Mutating a minibinder against a Ceratopteris richardii dirigent protein

The surface this binder covers is a stretch of beta strands, bordered by loops, on a dirigent protein from the fern Ceratopteris richardii. The strands mix leucines and phenylalanines with polar side chains, while the loops add arginines, serines and another aromatic ring. The binder is a largely helical miniprotein of 63 residues. All structures and binding outcomes here are computed predictions, not measurements.

Target sequence: MTVWMWIGDNGRKPRQLKGSRLHYYTQLDIRSPGISTAFLRPINTTFSRNSGAGTLFALNITKEVAPTSKLLGSVRGYTVETSYLGFPDSWLLEVAFVEYDDGKYNGTLQLQGLAQQSLTELAITGGSGSFRGAKGYLVVTQVVDSLPTRTFRHDLTFL

Starting binder sequence: RKRSKGPLSQAYMMELYIYVMKKPDETVEELLREAKEDGREHEATFLEELKEVKEERRREEEQ

The predicted pose of the binder on its target:
């Protein structure tokens, strides 16, 4: 027996993603230093409030709603305000990837879309590892308003 | 685009946070009043939290 038989897909057949669903929970802690507010500055505050401003984020993802439940990885990325006037006429472009490992699936997912004020749907534009060739969509809903954190659910549908 | 009365998305919370942290308290109070008047209770609750974060950071900077 060799170590390589325990690593990657050598001991497992790739899963067929089409028609599958997956979910996890993201944990946002607004007081956490893991969120950066200095990613991109507004382009020109003479004409707009914050058009062109951007944020970085890196949030843990968990198997259950509780922030202390099993860690599955992270969702990381950025938003950019693309509206002409900026806030509150917000047209946030969101670009992110998910690093995911639940023991059954291991890999990354690529996400992109318009982040809405409350309900957000992002395209799954690709992936790696278990998610190679991934295509589909992701719906974000807020599940529990737990101070000091906010918990969101990501529901993924592979097409 | 209509302001939502529902729970806030992650991205909108982050945008509102960044905006509010750079504004005078009077502007934040106006946003809070508008949210309450329009029945946007999730936004109002989050704005109250942001007021607390602003005050905490102000106190830390004064030390």
């Amino acid at each position: 027996m060799t170590v390589w038989m325990w690593i990657g897909d050598n001991g497992r057949k790739p899963r067929q993603l089409k028609g599958s669903r997956l979910h996890y929970y993201t944990q946002l802690d607004i007081r956490s230093p893991g969120i950066s507010t200095a990613f991109l500055r507004p382009i020109n505050t003479t004409f707009s409030r914050n058009s062109g401003a951007g944020t970085l984020f890196a949030l843990n993802i968990t198997k259950e709603v509780a922030p202390t439940s099993k860690l599955l990885g992270s969702v990381r990325g950025y938003t950019v305000e693309t509206s002409y006037l900026g806030f509150p006429d917000s047209w946030l472009l969101e670009v992110a990837f998910v690093e995911y490992d639940d023991g059954k699936y291991n890999g990354t997912l690529q996400l992109q879309g318009l982040a809405q004020q409350s309900l957000t749907e992002l395209a799954i534009t690709g992936g790696s590892g278990s998610f190679r060739g991934a295509k589909g969509y992701l719906v974000v809903t807020q599940v529990v308003d737990s101070l000091p954190t906010r918990t969101f659910r990501h529901d993924l549908t592979f097409l | 685009r209509k302001r939502s009365k529902g729970p806030l998305s992650q991205a909108y919370m982050m945008e509102l946070y960044i905006y509010v942290m750079k504004k005078p308290d009077e502007t934040v109070e106006e946003l809070l009043r508008e949210a309450k008047e329009d029945g946007r209770e999730h936004e109002a609750t989050f704005l109250e939290e942001l007021k607390e974060v602003k005050e905490e950071r102000r106190r830390e900077e004064e030390q």

Each step mutates the parent sequence, meaning the best design so far, and is compared with it.

Step 1 is L16I, and the predicted effect is positive. This position in the binder's first helix rests against target Phe87 as either leucine or isoleucine, so its own contacts do not explain the gain. Small adjustments elsewhere may contribute, as binder Tyr19 reaches target Asn50 and binder Phe46 reaches target Arg150. The mutation is kept.

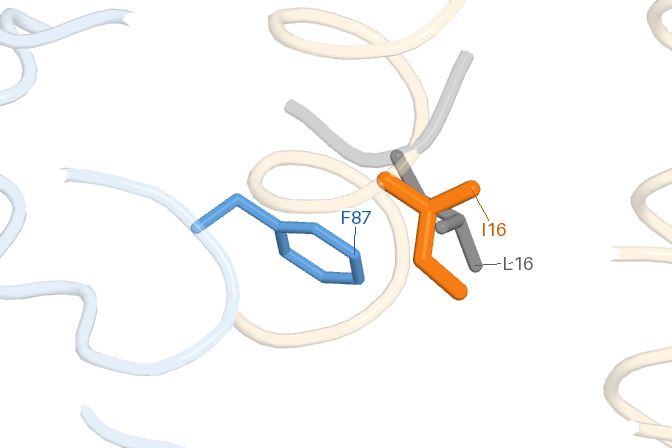
L16I beside target Phe87, with the old side chain in gray, the new one in orange and the target in blue. Dashes in these pictures mark polar contacts in a single prediction; the description keeps to bonds found in a majority of the models.

Step 2, R1K/I18S, gives higher predicted affinity. In the first helix, Ile18 lies against target Ala53, Gly54, Thr55 and Leu92, whereas serine hydrogen bonds to Thr55. At the binder's N terminus, lysine loses the arginine's bond to the backbone of target Ser90. A small polar residue at 18 may let the helix settle better, although the mutations are not separated here. Both enter the parent sequence.

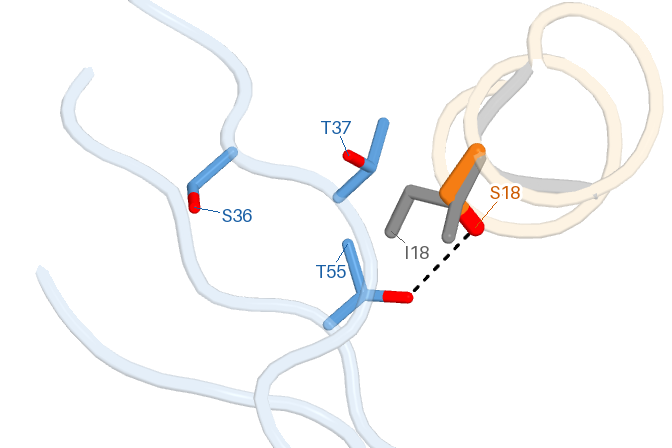
I18S near target Ser36, Thr37 and Thr55, with the old binder laid onto the new pose.

Step 3 tries Y12E/E15K, and predicted affinity is lower. Tyr12, in the first helix, spans target Phe87, Pro88, Ser90 and Gln117, but glutamate holds only Gln117. Lys15 removes a negative charge near target Glu81 and bonds to the backbone of target Pro88 and Ser90. The binder shifts, and its Ser9 loses its backbone partners. Losing the ring may outweigh any electrostatic benefit, and the parent sequence stays.

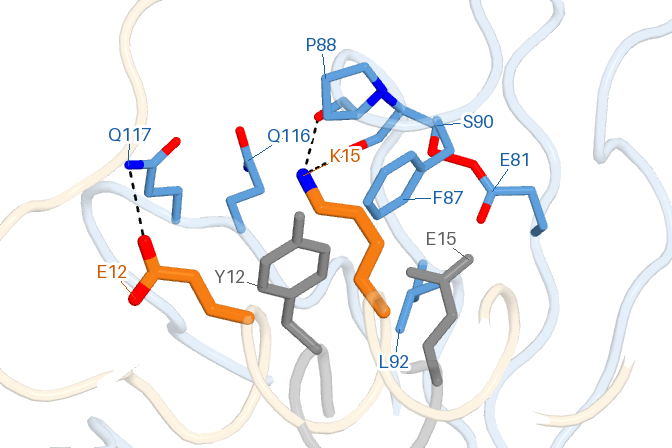
Y12E and E15K among target Glu81, Phe87, Pro88, Ser90 and Gln117.

In step 4, Q10G/A11S/Y12F/E52D has a strongly negative predicted effect and is discarded. The variant cannot be placed reliably on the target, so its contacts are unknown. In the parent sequence, Gln10 hydrogen bonds to target Thr26 and His154, while binder Ala11 and Glu52 only graze the surface. Glycine cannot make those bonds and tends to destabilize helices, which makes it a suspect, but Tyr12 loses its hydroxyl at the same time.

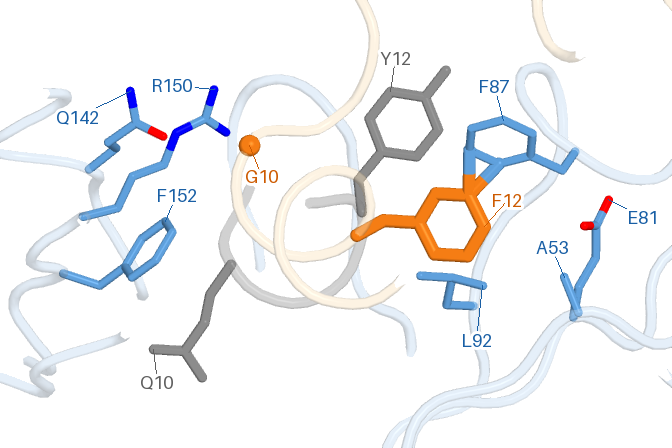
Q10G and Y12F with target residues including Phe87, Leu92 and Phe152.

Step 5, E15Q/I16L, raises predicted affinity. Binder Glu15 bonds to target Asn50 and Ser90 but sits near the like charge of Glu81. Neutral glutamine instead bonds to target Thr79 and the backbone of Ala53, so relief of repulsion and new polar partners are plausible reasons. The restored Leu16 meets target Phe87, which Ile16 no longer steadily touches in the parent sequence. Both mutations carry forward.

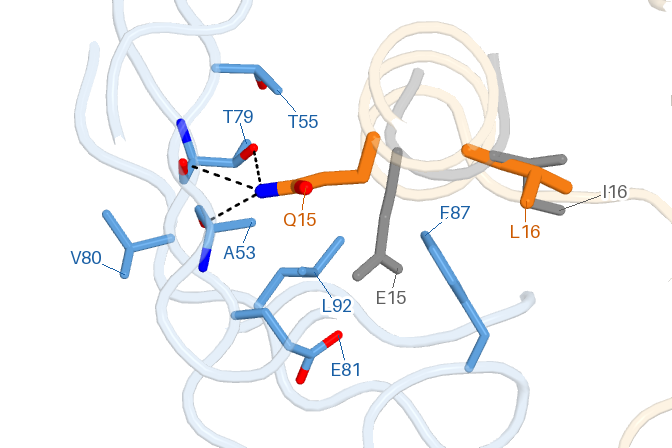
E15Q and I16L with target Ala53, Thr55, Thr79, Glu81 and Phe87.

For step 6, S4H/A11W, the predicted effect is negative. Tryptophan reaches much further from the first helix than alanine, touching target Phe57, Thr120 and His154 and bonding to Glu94. In the binder's N-terminal loop, however, His4 loses the hydrogen bonds to target Gln117 and Ser118, and binder Pro7 and Leu8 let go of target Gln142. The added packing apparently fails to offset a loosened loop, and neither mutation is kept.

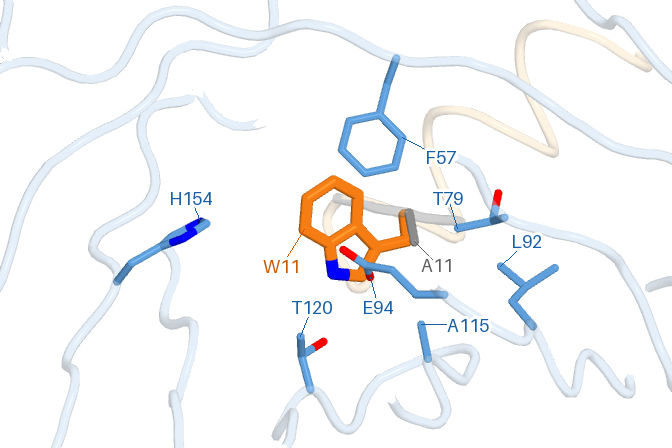
A11W among target Phe57, Glu94, Ala115, Thr120 and His154.

Step 7 pairs S9T/Y12E, and predicted affinity is far lower. Ser9, just before the first helix, hydrogen bonds to the backbone of target Gln116 and Gln117, while threonine merely leans on Gln117. Glu12 again gives up the tyrosine's contacts with target Phe87, Pro88 and Ser90. Two neighboring anchors seem to weaken together, and the pair is dropped.

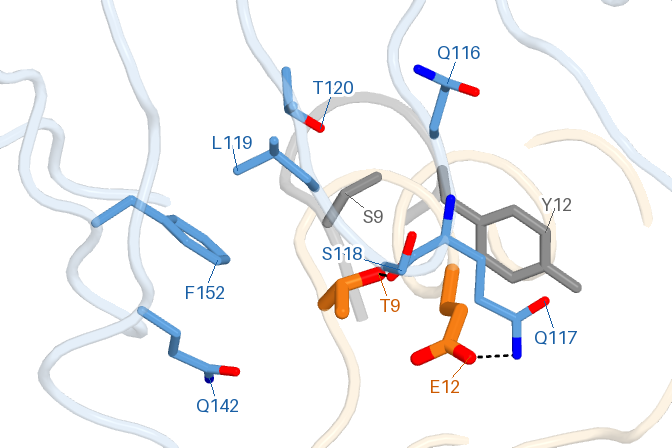
S9T and Y12E near target Gln116, Gln117 and Ser118.

Step 8, M13F/L16N, lowers predicted affinity. In the first helix, Phe13 touches the same target residues as methionine: Leu28, Arg150 and Phe152. Asn16 stays on target Phe87 and adds bonds to Asn50 and Ser90, but binder Gln15 loses contact with target Thr55, Phe87 and the backbone of Thr79. Disturbing that neighbor may cost more than the new bonds return. The parent sequence is unchanged.

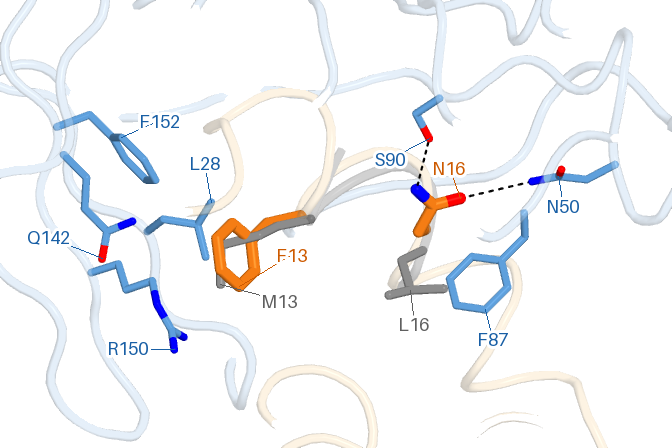
M13F and L16N with target Leu28, Asn50, Phe87, Ser90 and Phe152.

With Q10H/Y12E in step 9, the predicted effect is strongly negative. His10 bonds to target Glu94 in place of the glutamine's partners, Thr26 and His154, and Glu12 retains only target Gln117. The binder moves and its Ser9 loses its backbone bonds. Every variant with Glu12 has fared worse, which points to the tyrosine without isolating it. This one is set aside too.

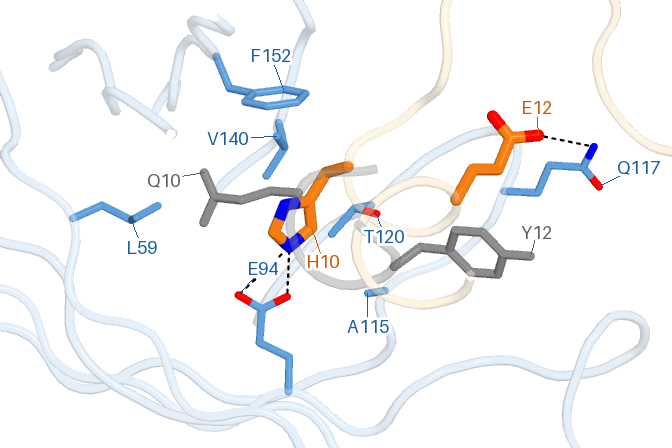
Q10H and Y12E near target Leu59, Glu94, Gln117 and Phe152.

Step 10 is the single mutation S18M, and predicted affinity falls sharply. The serine, now bonded to target Ser36, gives way to a long nonpolar chain against target Thr37 and Thr55. Further along the helix, binder Gln10 loses target His154 and binder Tyr12 loses target Pro88. Together with step 2, this suggests that bulk at position 18 keeps the helix from seating well. Serine stays.

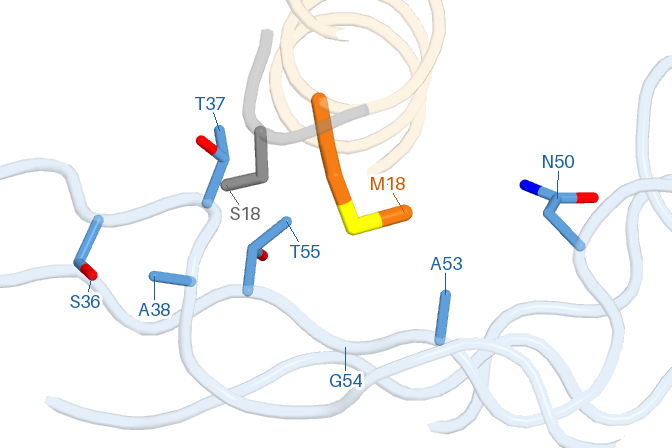
S18M beside target Ser36, Thr37 and Thr55.

Step 11, E56I, leaves predicted affinity about the same. Glu56 in the binder's third helix forms a salt bridge with target Arg31, which isoleucine only brushes. Salt bridges open to water often contribute little, and that may be the case here. The mutation is not adopted.

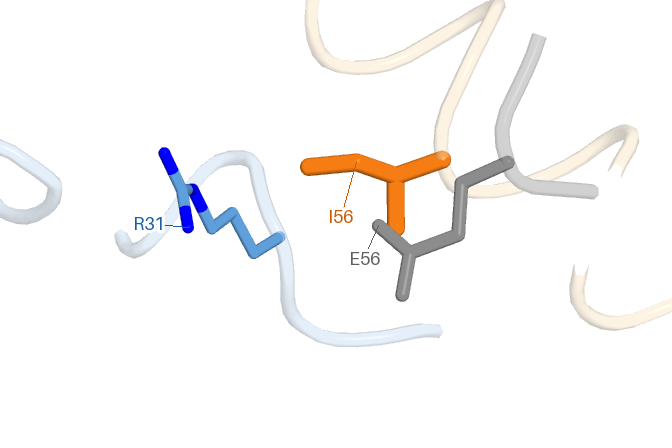
E56I next to target Arg31.

Step 12 combines L8K/Y12F/R40K/E43I, with much lower predicted affinity. Lys8 loses the loop's backbone bond to target Gln142, Lys40 loses the arginine's contact with target Pro88, and Ile43 cannot replace the glutamate's bond to target Gln117. Phe12 keeps most of the tyrosine's packing but also leaves Pro88. The damage cannot be assigned to any one mutation, and all are discarded.

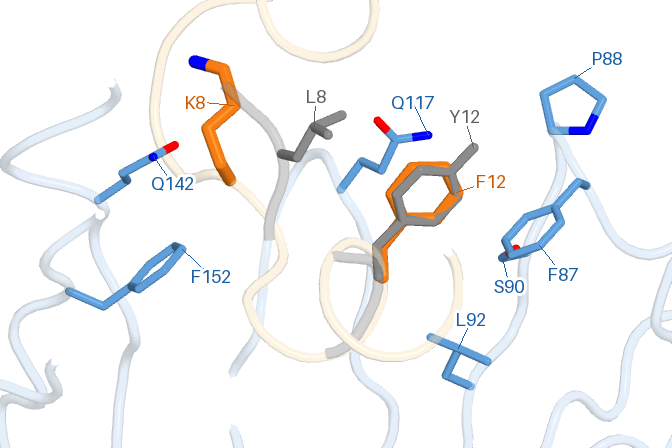
L8K and Y12F with target Phe87, Pro88, Gln117 and Gln142.

In step 13, S9T/Y17H is roughly neutral in its predicted effect. Thr9 again loses the serine's bonds to the target backbone. His17, in the first helix, keeps the tyrosine's contacts with target Ile30 and Ile35 and adds bonds to target Ser36 and the Ile30 backbone. Either these offset the loss or S9T costs little, which would put more of the blame for step 7 on Y12E. The parent sequence stands.

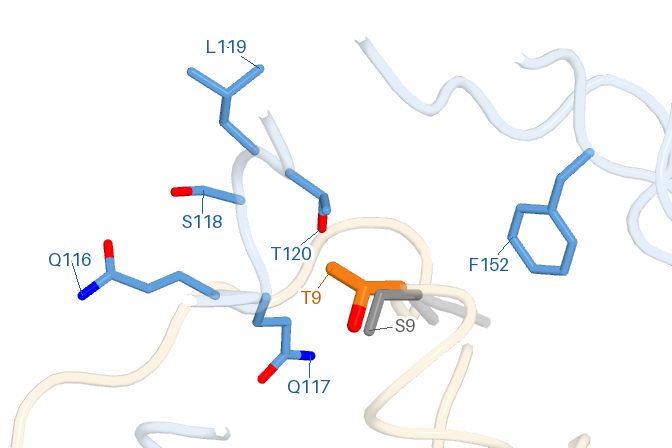
S9T beside target Gln116, Gln117 and Ser118.

Step 14, L16I/Y17R/L31Y/R40L, makes no appreciable difference to predicted affinity. Binder Arg17 adds bonds to the backbone of target Ile30, Ser32 and Ser36, and Tyr31 in the second helix reaches target Phe87. Binder Ile16 and Leu40 preserve the contacts with target Phe87 and Pro88, respectively. Losses at binder Leu8, Met14 and Gln15 may cancel the gains, and nothing carries forward.

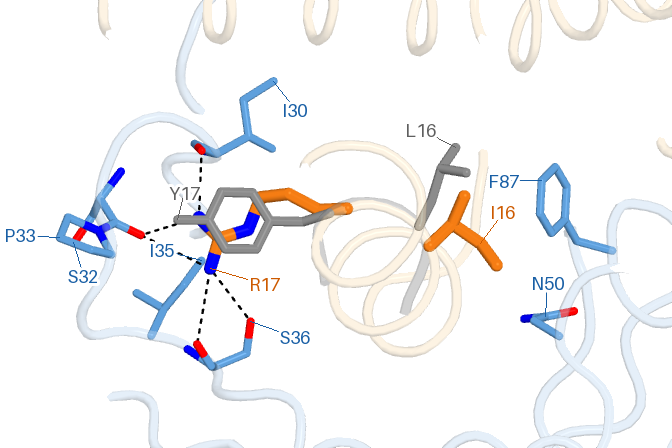
L16I and Y17R with target Ile30, Ser32, Ile35, Ser36 and Phe87.

Step 15 is P7F/E30D, and the predicted effect is large and negative. Phe7 keeps the proline's contact with target Gln142 and adds Asp145, while its backbone bond moves from target Ser118 to Gln117. In the second helix, Asp30 loses only a glancing contact with target Arg49. The contacts explain little of the drop, though proline's rigidity may help shape the loop. Both mutations are rejected.

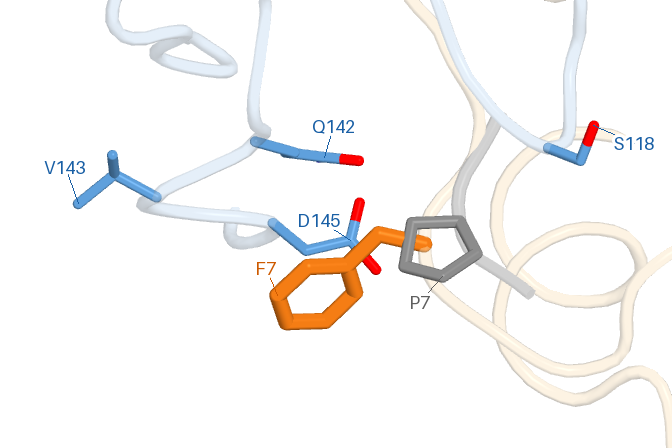
P7F near target Ser118, Gln142 and Asp145.

Step 16, K1R/T27S/L31F/E49Q, yields higher predicted affinity. Binder Leu31 touches only target Arg49, whereas phenylalanine also reaches Phe87, and an aromatic ring suits both partners. Binder Gln49 trades a salt bridge with target Arg150 for a hydrogen bond and leaves target Ile30. Binder positions 1 and 27 make no lasting contact before or after. The ring is an appealing explanation, but it is not isolated, and Tyr31 makes the same contacts in step 14 without a net gain. All four mutations are kept.

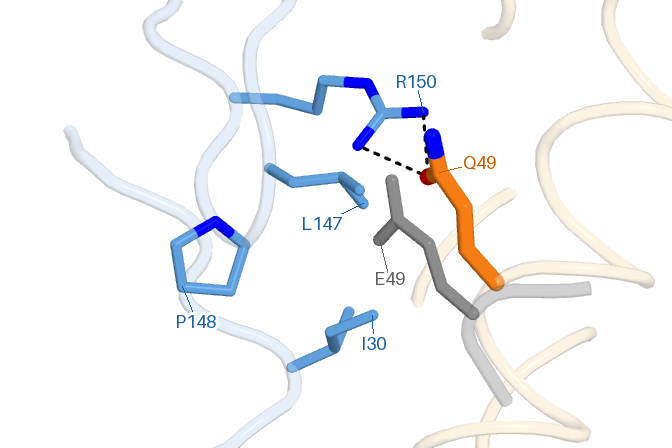
E49Q with target Ile30, Leu147, Pro148 and Arg150.

Step 17 tries R3E/Q10F/L50I/R57E, and predicted affinity is far lower. Reversing the charge of binder Arg3 removes a salt bridge with target Asp89. Phe10 nestles among target Phe57, Leu59 and Phe152 but cannot hydrogen bond to Thr26 or His154. In the third helix, Ile50 loses target Ile30, and Glu57 loses only marginal contacts. The missing polar interactions are plausible causes, though none is tested alone, and the set is dropped.

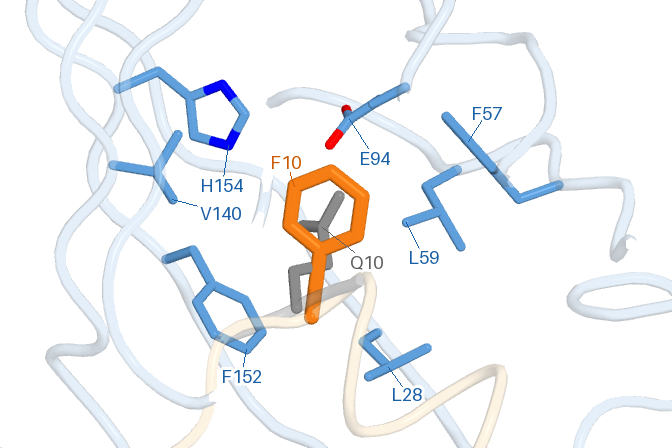
Q10F among target Phe57, Leu59, Phe152 and His154.

The best design is the one from step 16. It differs from the start by E15Q/I18S/T27S/L31F/E49Q, since positions 1 and 16 have reverted. Its predicted affinity is far higher than the starting design's, and its interface is modelled with confidence.

Final binder sequence: RKRSKGPLSQAYMMQLYSYVMKKPDESVEEFLREAKEDGREHEATFLEQLKEVKEERRREEEQ

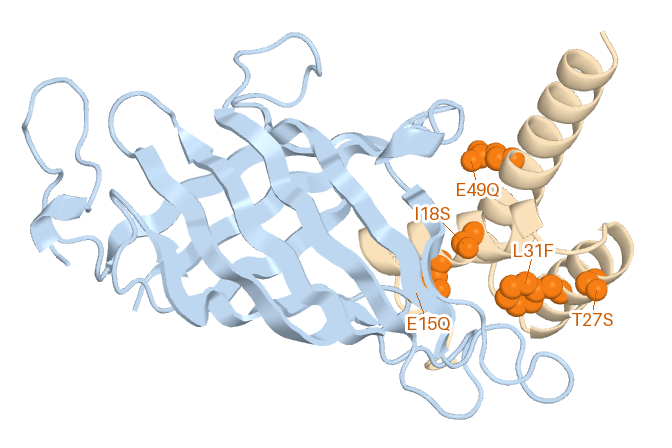
The final complex, with the target in pale blue, the binder in pale orange and side chains that differ from the start as orange spheres.

Against this target, the predictions favor a closely seated first helix that combines polar anchors with nonpolar packing. That means glutamine at binder position 10 for target Thr26 and His154, tyrosine at 12 between target Phe87 and Gln117, neutral glutamine at 15 near target Glu81, and a small residue at 18. Size may matter more than bonding there, since Ser18 has no steady hydrogen bond in the final design. The binder's methionines at 13 and 14 cover target Leu28, while its Leu16, Tyr19 and Phe31 gather around target Phe87. The preceding loop does best with Pro7 and its backbone bonds intact, whereas positions 17 and 56 appear more tolerant.

The clearest thing the predictions disfavor is bulk at binder position 18. With less certainty, because those mutations come in groups, they also argue against replacing Pro7, Gln10 or Tyr12, placing a charge at 15, or putting tryptophan at 11. Extra contacts at one position tend to bring no predicted benefit when existing anchors are lost along the way.